The target is an ArsR-type helix-turn-helix protein from bacteria, or possibly one domain of it. The site combines hydrophobic and polar side chains on its helices with exposed backbone near both chain ends.

Target sequence: MKRIVVAGDRPLVASEEHAEAFNALSHLTRLRVFFLLAGEGREMAAGEIAEAVDVPGPTLSRHLDILRLAGLITSRREQRFVYYSVAPEMAADLVRLLLACC

Starting design, a helical minibinder of 85 residues: SEEEEFLAMFFSERGLRRALLLIRFFEALQAGLAESDDVEKVVEKAMEEALEKLEEEEEVEEEDEEFLKRYAERAKKRLKAQKAQ

Co-folded model of the target and the binder:
Amino acid sequence: MKRIVVAGDRPLVASEEHAEAFNALSHLTRLRVFFLLAGEGREMAAGEIAEAVDVPGPTLSRHLDILRLAGLITSRREQRFVYYSVAPEMAADLVRLLLACC
Amino acid sequence: SEEEEFLAMFFSERGLRRALLLIRFFEALQAGLAESDDVEKVVEKAMEEALEKLEEEEEVEEEDEEFLKRYAERAKKRLKAQKAQ
């Protein structure tokens, strides 16, 4: 049985957690949100995200929960606002897994 | 970094399609490898599933299909060179 492996100084083996993260990104809206956050390099409020991807708030909230539970983004509450940002270690792992096949 | 450059190429509509293809290919590949040692068949099936799913949502352009085929071929070669665990 073969597994997807990235060799090198910091070896990486594709895990069930990585599979769940890939599954969470297997949706156009969630992928747009993830790339938006990755490209910004900073946290964004839910309202900022909703405007940028043109998605109604309740729909976006569901997608953000899916991304967060999959370990792709983290959240921080500040008073009545919730801010989201990329989870850097999971994001780096997924990029490394995809690059290993190129 | 190389990782930042790789991510940057996906910040367009074409890039998003290619990212979605790769993600779905990888998801299907990982699932298939858990159930079969036939790397060639697993890779071919994963590629077909990724393309089929994108066609349900959008028109698949020839250049994006060729992008996935090249990626899948490299994945196949790497997996065949890898020792079984």
């Amino acid at each position: 049985m073969k597994r997807i492996v990235v060799a090198g100084d910091r070896p990486l083996v594709a895990s069930e957690e990585h599979a769940e993260a890939f599954n969470a990104l297997s949706h156009l809206t969630r992928l747009r949100v993830f790339f938006l956050l990755a490209g910004e390099g900073r946290e964004m409020a839910a309202g900022e995200i909703a405007e940028a991807v043109d998605v109604p708030g309740p729909t976006l909230s569901r997608h953000l929960d899916i991304l967060r539970l999959a370990g792709l983004i983290t959240s921080r509450r500040e008073q009545r606002f919730v801010y989201y940002s990329v989870a850097p270690e999971m994001a780096a792992d997924l990029v490394r897994l995809l690059l290993a096949c190129c | 970094s190389e990782e930042e450059e790789f991510l940057a190429m996906f910040f367009s509509e074409r890039g998003l399609r290619r990212a979605l293809l790769l993600i779905r290919f990888f998801e299907a590949l990982q699932a298939g490898l858990a159930e079969s040692d036939d790397v060639e068949k697993v890779v071919e099936k994963a590629m077909e599933e990724a393309l089929e799913k994108l066609e349900e949502e959008e028109e698949v352009e020839e250049e994006d299909e060729e992008f996935l085929k090249r990626y899948a071929e490299r994945a196949k070669k790497r997996l065949k060179a890898q020792k079984a665990q």

All structures and binding outcomes here are computational estimates, and none has been measured. Target residues are labelled as such, and all others belong to the binder.

## Trial 1: Two charges

What happens when p.Glu13Tyr + p.Arg74Met removes charges from helices 2 and 4?

Prediction: The modelled interface deteriorates. Tyr13 cannot replace the salt bridge from Glu13 to target Arg32. Arg74 hydrogen-bonds to the backbone of target Cys102, whereas Met74 only grazes target Cys101. Either loss could matter, and the starting design stays.

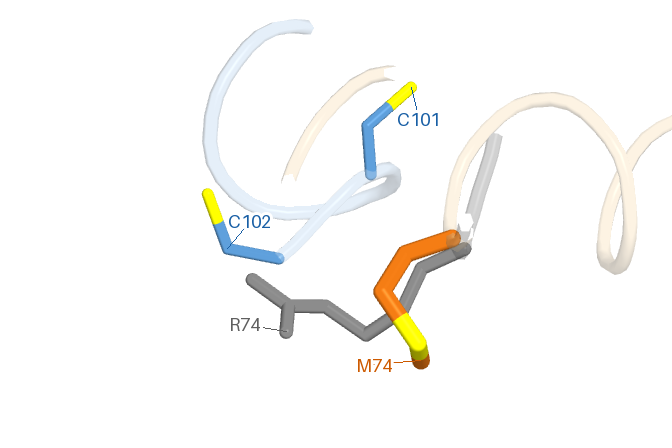
p.Arg74Met, with the old side chain gray, the new one orange, and target Cys101 and Cys102 blue. These views use one predicted model apiece and draw its polar contacts as dashes; the text counts only contacts that most of the models share.

## Trial 2: Rings on helix 4

Can p.Tyr71Val + p.Arg74Phe move an aromatic ring one turn along the helix?

Prediction: The pair is predicted to be very harmful. Tyr71 and Arg74 originally cover the target's C-terminal end, bonding to the backbone of target Leu98 and Cys102, respectively. Neither new side chain can hydrogen-bond, which may be why no reliable complex emerges.

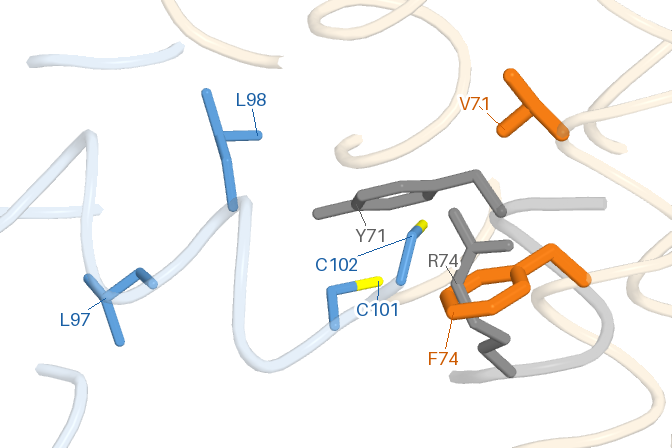
p.Tyr71Val + p.Arg74Phe beside target Leu97, Leu98, Cys101 and Cys102.

## Trial 3: A hydroxyl and a ring

How does p.Phe11Tyr + p.Ala19Phe fare, in the first loop and helix 2?

Prediction: The modelled interface improves, giving a new running best. Tyr11 keeps the old ring's packing and adds a hydrogen bond to the backbone of target Gly39. Where Ala19 meets only target Phe35, Phe19 also reaches target Leu31 and Leu98, plausibly filling hydrophobic space. Either could outweigh Gln30 losing its bond to target Ser15.

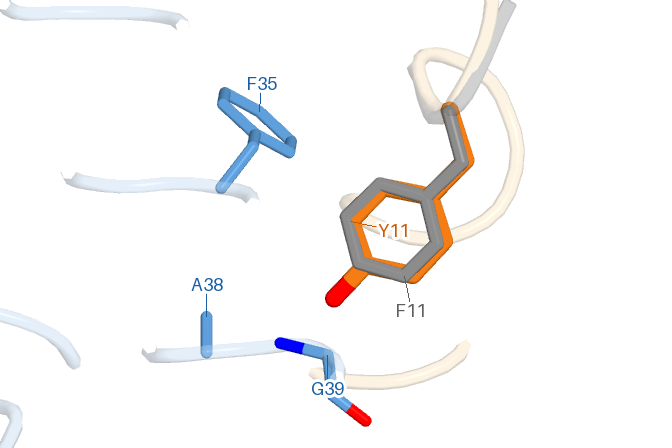
p.Phe11Tyr beside target Phe35, Ala38 and Gly39.

## Trial 4: Smaller side chains

What if p.Phe6Leu + p.Phe19Val + p.Gln30Ala trims helices 1 and 2?

Prediction: This variant is far inferior by the score. Phe6 lies against target Val95, Leu98 and Leu99, but Leu6 merely brushes target Leu98. Val19 retains only target Leu31, and Ala30 loosens contact with target Ile4. Smaller side chains probably leave the interface underfilled.

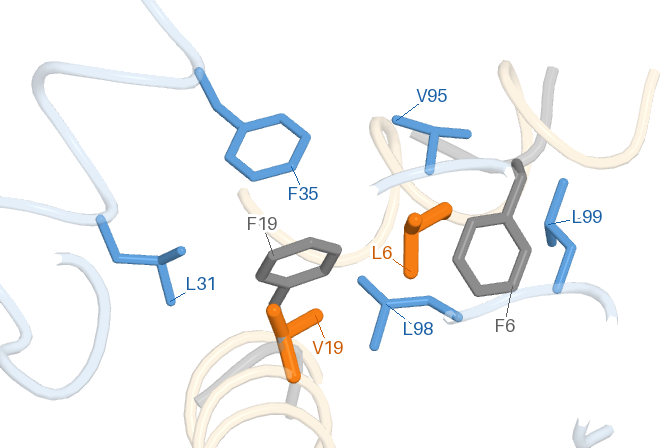
p.Phe6Leu + p.Phe19Val among target Leu31, Phe35, Val95, Leu98 and Leu99.

## Trial 5: Fewer polar groups

What comes of the nonpolar replacements p.Glu2Ala + p.Glu13Ala + p.Gln30Val?

Prediction: Together they are predicted to be deleterious. The salt bridge to target Arg32 disappears again, while Ala2 and Val30 scarcely reach their predecessors' partners, target Leu99 and Ile4.

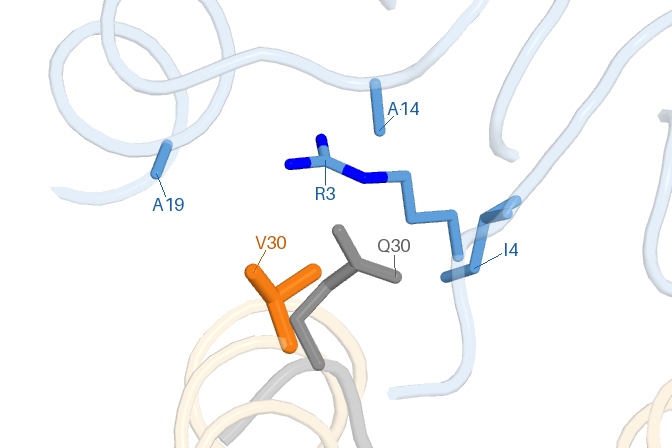
p.Gln30Val near target Arg3, Ile4, Ala14 and Ala19.

## Trial 6: Two glutamates

How does the interface respond to p.Arg24Glu + p.Ala75Glu?

Prediction: The modelled interface deteriorates sharply, leaving the binder's placement uncertain. Arg24 hydrogen-bonds to target Ser26, and Ala75 sits against target Cys101. Glutamate cannot donate hydrogen bonds as arginine does, and it may crowd the space alanine occupies.

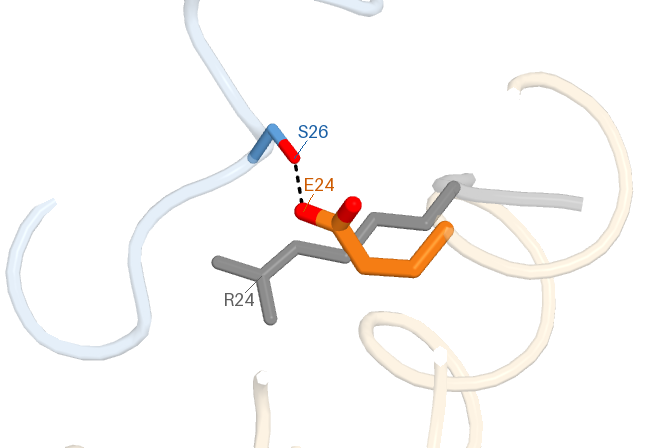
p.Arg24Glu beside target Ser26.

## Trial 7: Across three helices

What would you expect from p.Leu7Met + p.Gly32Ala + p.Arg78Phe?

Prediction: The set is predicted to be highly beneficial and joins the running best. Met7 keeps leucine's partners, target Phe35 and Val95. Phe78 still rests on target Ala100 and Cys101, without arginine's bond to the backbone. Position 32 has no lasting target contact, though alanine may steady helix 2. Elsewhere, Phe6 gains target Cys102 and Tyr11 bonds to the backbone of target Phe35, but the contacts only partly explain so large a gain.

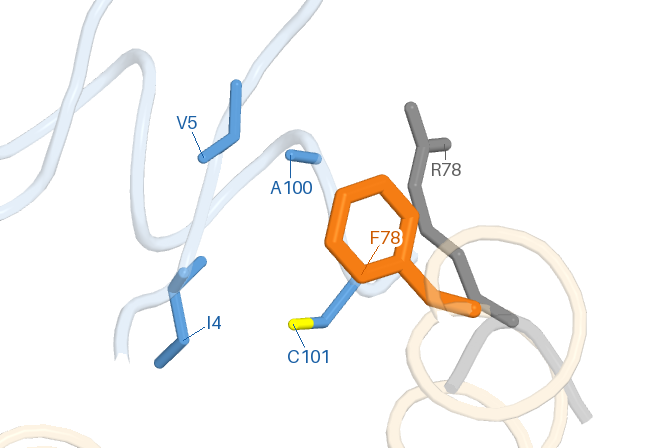
p.Arg78Phe among target Ile4, Val5, Ala100 and Cys101.

## Trial 8: Positions 9 and 30

Does p.Met9Gln + p.Gln30Lys help or hurt?

Prediction: By the score, it is far inferior. In the running best, Gln30 touches target Ala14 and Ala19 and again bonds to the backbone of target Ser15. Lys30 trades all this for target Met1. Neither residue at position 9 holds a target contact.

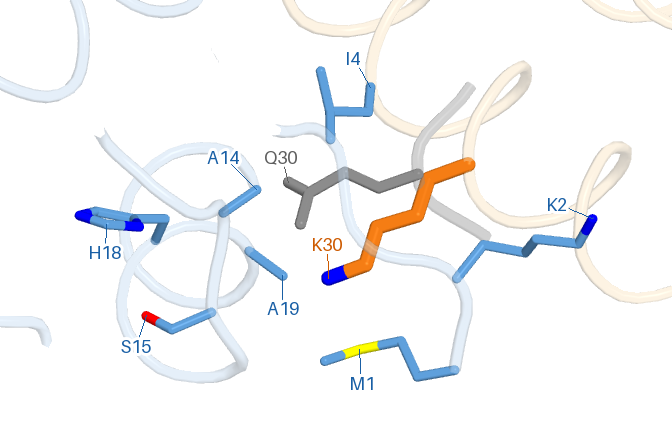
p.Gln30Lys near target Met1, Ala14, Ser15 and Ala19.

## Trial 9: Helix 2 and its loops

What follows from p.Tyr11Phe + p.Phe26Asp + p.Asp37Thr?

Prediction: The combination is predicted to be severely deleterious, and no dependable complex is found. Phe26 nestles among target Ile4, Phe22, Leu97 and Leu98, where burying a charge is probably costly. The Tyr11 hydroxyl also goes, as does Asp37, which bonds to the backbone of target Met1.

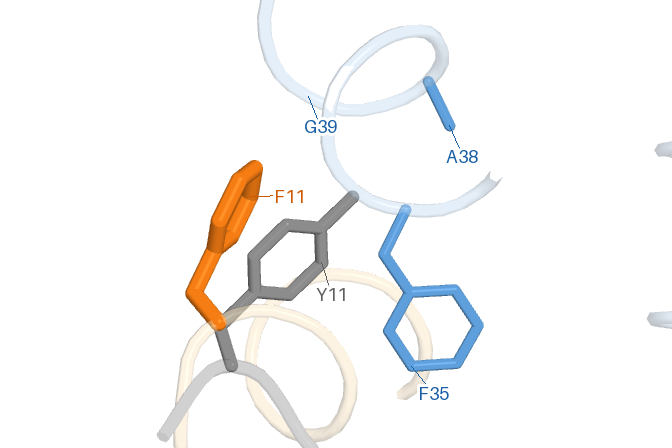
p.Tyr11Phe beside target Phe35, Ala38 and Gly39.

## Trial 10: Glycine and tryptophans

Where does p.Glu27Gly + p.Arg74Trp + p.Lys83Trp leave the design?

Prediction: It is inferior by the score. Gly27 loses glutamate's hydrogen bond to target Asn23 and may loosen helix 2. Trp74 keeps target Cys102 and adds target Cys101, while position 83 switches from target Met1 to target Lys2. The extra bulk apparently does not compensate.

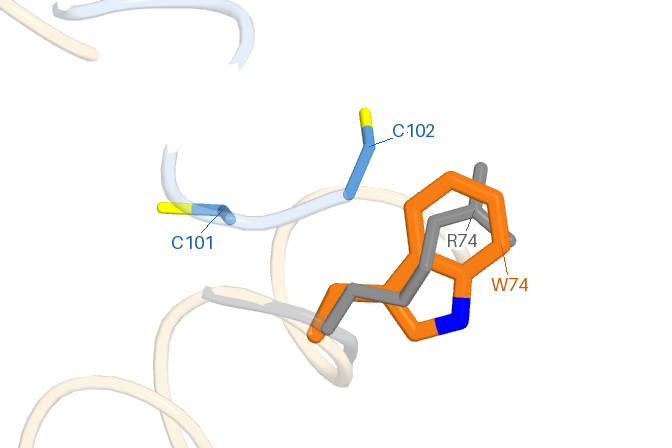
p.Arg74Trp beside target Cys101 and Cys102.

## Trial 11: Moving a lysine

What if p.Gln30Lys + p.Lys83Met adds one lysine and removes another?

Prediction: The modelled interface deteriorates greatly. Lys30 keeps target Ala19 but lacks glutamine's bond to target Ser15. Met83 gives up target Met1 and only skims target Lys2.

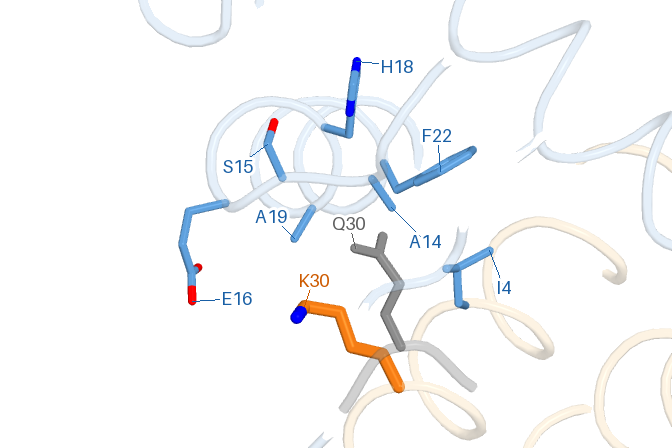
p.Gln30Lys near target Ala14, Ser15, His18 and Ala19.

## Trial 12: Hydrophobic exchanges

Does shape matter when p.Phe10Leu + p.Ile23Val + p.Leu29Phe keeps each position nonpolar?

Prediction: These substitutions are predicted to be very harmful. Leu10 hardly reaches target Phe35, against which Phe10 rests. Val23 keeps target Phe22, Leu25 and Ser26, and Phe29 keeps target Ile4. The lost ring contact is a plausible cause, although unchanged partners can hide a poorer fit.

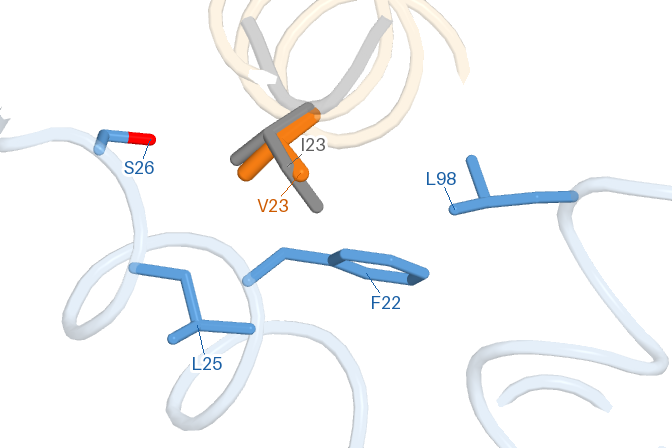
p.Ile23Val among target Phe22, Leu25, Ser26 and Leu98.

## Trial 13: Histidine and two acids

How does p.Phe6His + p.Glu27Asp + p.Arg74Glu compare with the running best?

Prediction: It comes out far inferior by the score. The more polar His6 loses phenylalanine's contacts with target Leu98, Leu99 and Cys102. The shorter Asp27 touches target Asn23 without hydrogen-bonding, while Glu74 keeps target Cys102 and adds target Cys101.

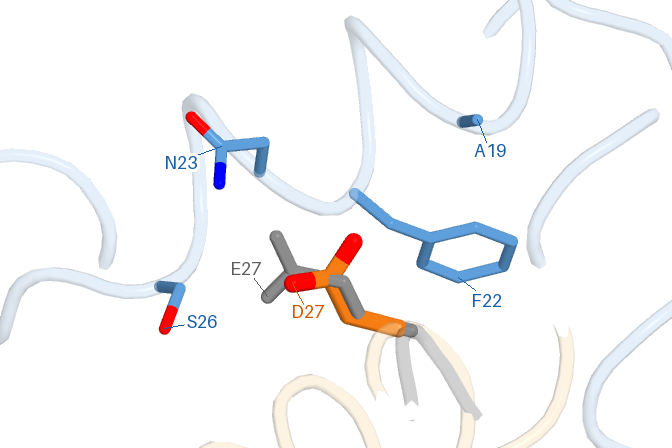
p.Glu27Asp near target Ala19, Phe22, Asn23 and Ser26.

## Trial 14: Two lysines

What is the effect of p.Gln30Lys + p.Arg74Lys?

Prediction: The pair is predicted to be strongly deleterious. Lys74 preserves arginine's contact with target Cys102, but Lys30 leaves target Ala14, Ser15 and Ala19 for target Met1. That makes position 30 the likelier cause.

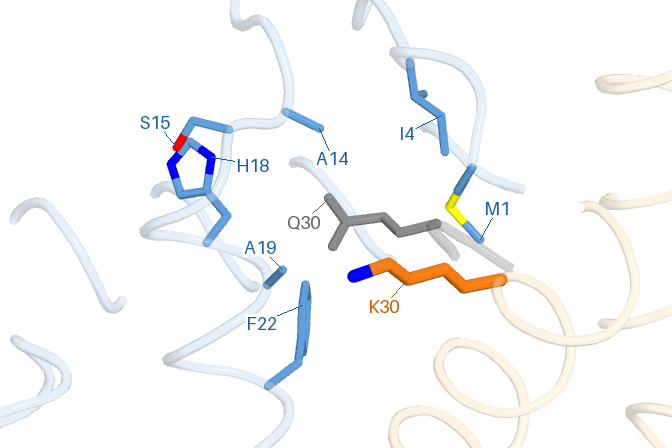
p.Gln30Lys near target Met1, Ile4, Ser15 and Ala19.

## Trial 15: More positive charge

What does p.Glu2Arg + p.Gln30Lys do?

Prediction: The modelled interface deteriorates markedly. Arg2 touches target Leu99 as glutamate does, while Lys30 retains only target Ala19. Every Lys30 variant loses the bond to target Ser15 and falls far behind, which suggests lysine suits this spot poorly, though it is never tested alone.

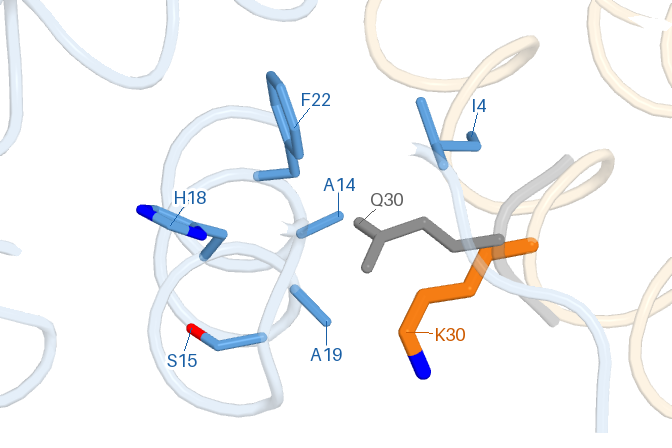
p.Gln30Lys near target Ala14, Ser15, Ala19 and Phe22.

## Trial 16: Glutamine and proline

How does the binder take p.Tyr11Gln + p.Arg24Pro?

Prediction: The change is predicted to be highly harmful. Gln11 loses tyrosine's bonds to the backbone of target Phe35 and Gly39, keeping only faint contact. Pro24 drops the bond to target Ser26 and may distort helix 2, where Glu27 also parts from target Asn23.

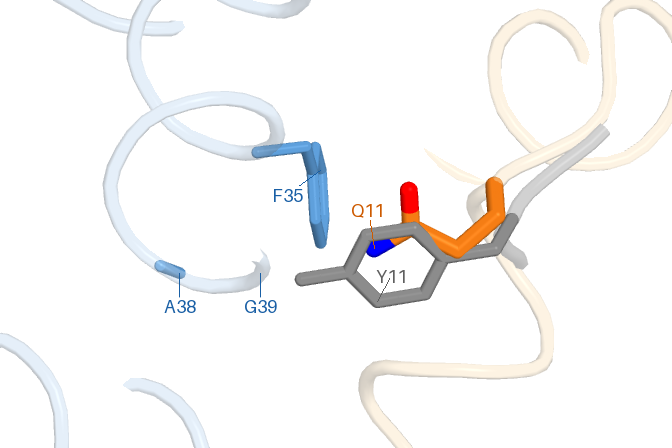
p.Tyr11Gln beside target Phe35, Ala38 and Gly39.

## What the target wants

The best design comes from trial 7 and is far superior to the start by the score, with a confidently predicted interface. It carries p.Leu7Met + p.Phe11Tyr + p.Ala19Phe + p.Gly32Ala + p.Arg78Phe.

Final sequence: SEEEEFMAMFYSERGLRRFLLLIRFFEALQAALAESDDVEKVVEKAMEEALEKLEEEEEVEEEDEEFLKRYAERAKKFLKAQKAQ

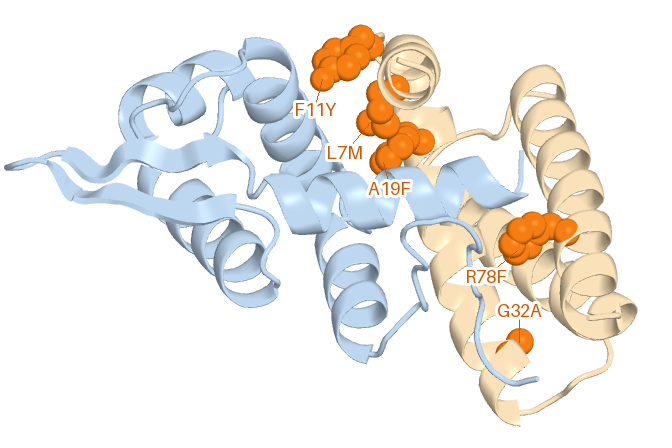
The final complex, with the target pale blue, the binder pale orange and the substituted side chains as orange spheres.

The predictions favor large hydrophobic side chains over the target's nonpolar surface: Phe6 at target Leu98 and Leu99, Phe10 and Phe19 around target Phe35, Phe26 at target Phe22 and Leu97, and Phe78 at target Ala100 and Cys101. Tyrosines at 11 and 71 combine such packing with hydrogen bonds to the target's backbone.

They also favor keeping specific polar pairs: Glu13 with target Arg32, Arg24 with target Ser26, Glu27 with target Asn23, and Gln30 with the backbone of target Ser15.

They argue against shrinking the interface rings, placing acids at 26 or 75, putting lysine at 30, and introducing glycine or proline into helix 2. Because every trial changes several residues, each single-position preference remains an inference.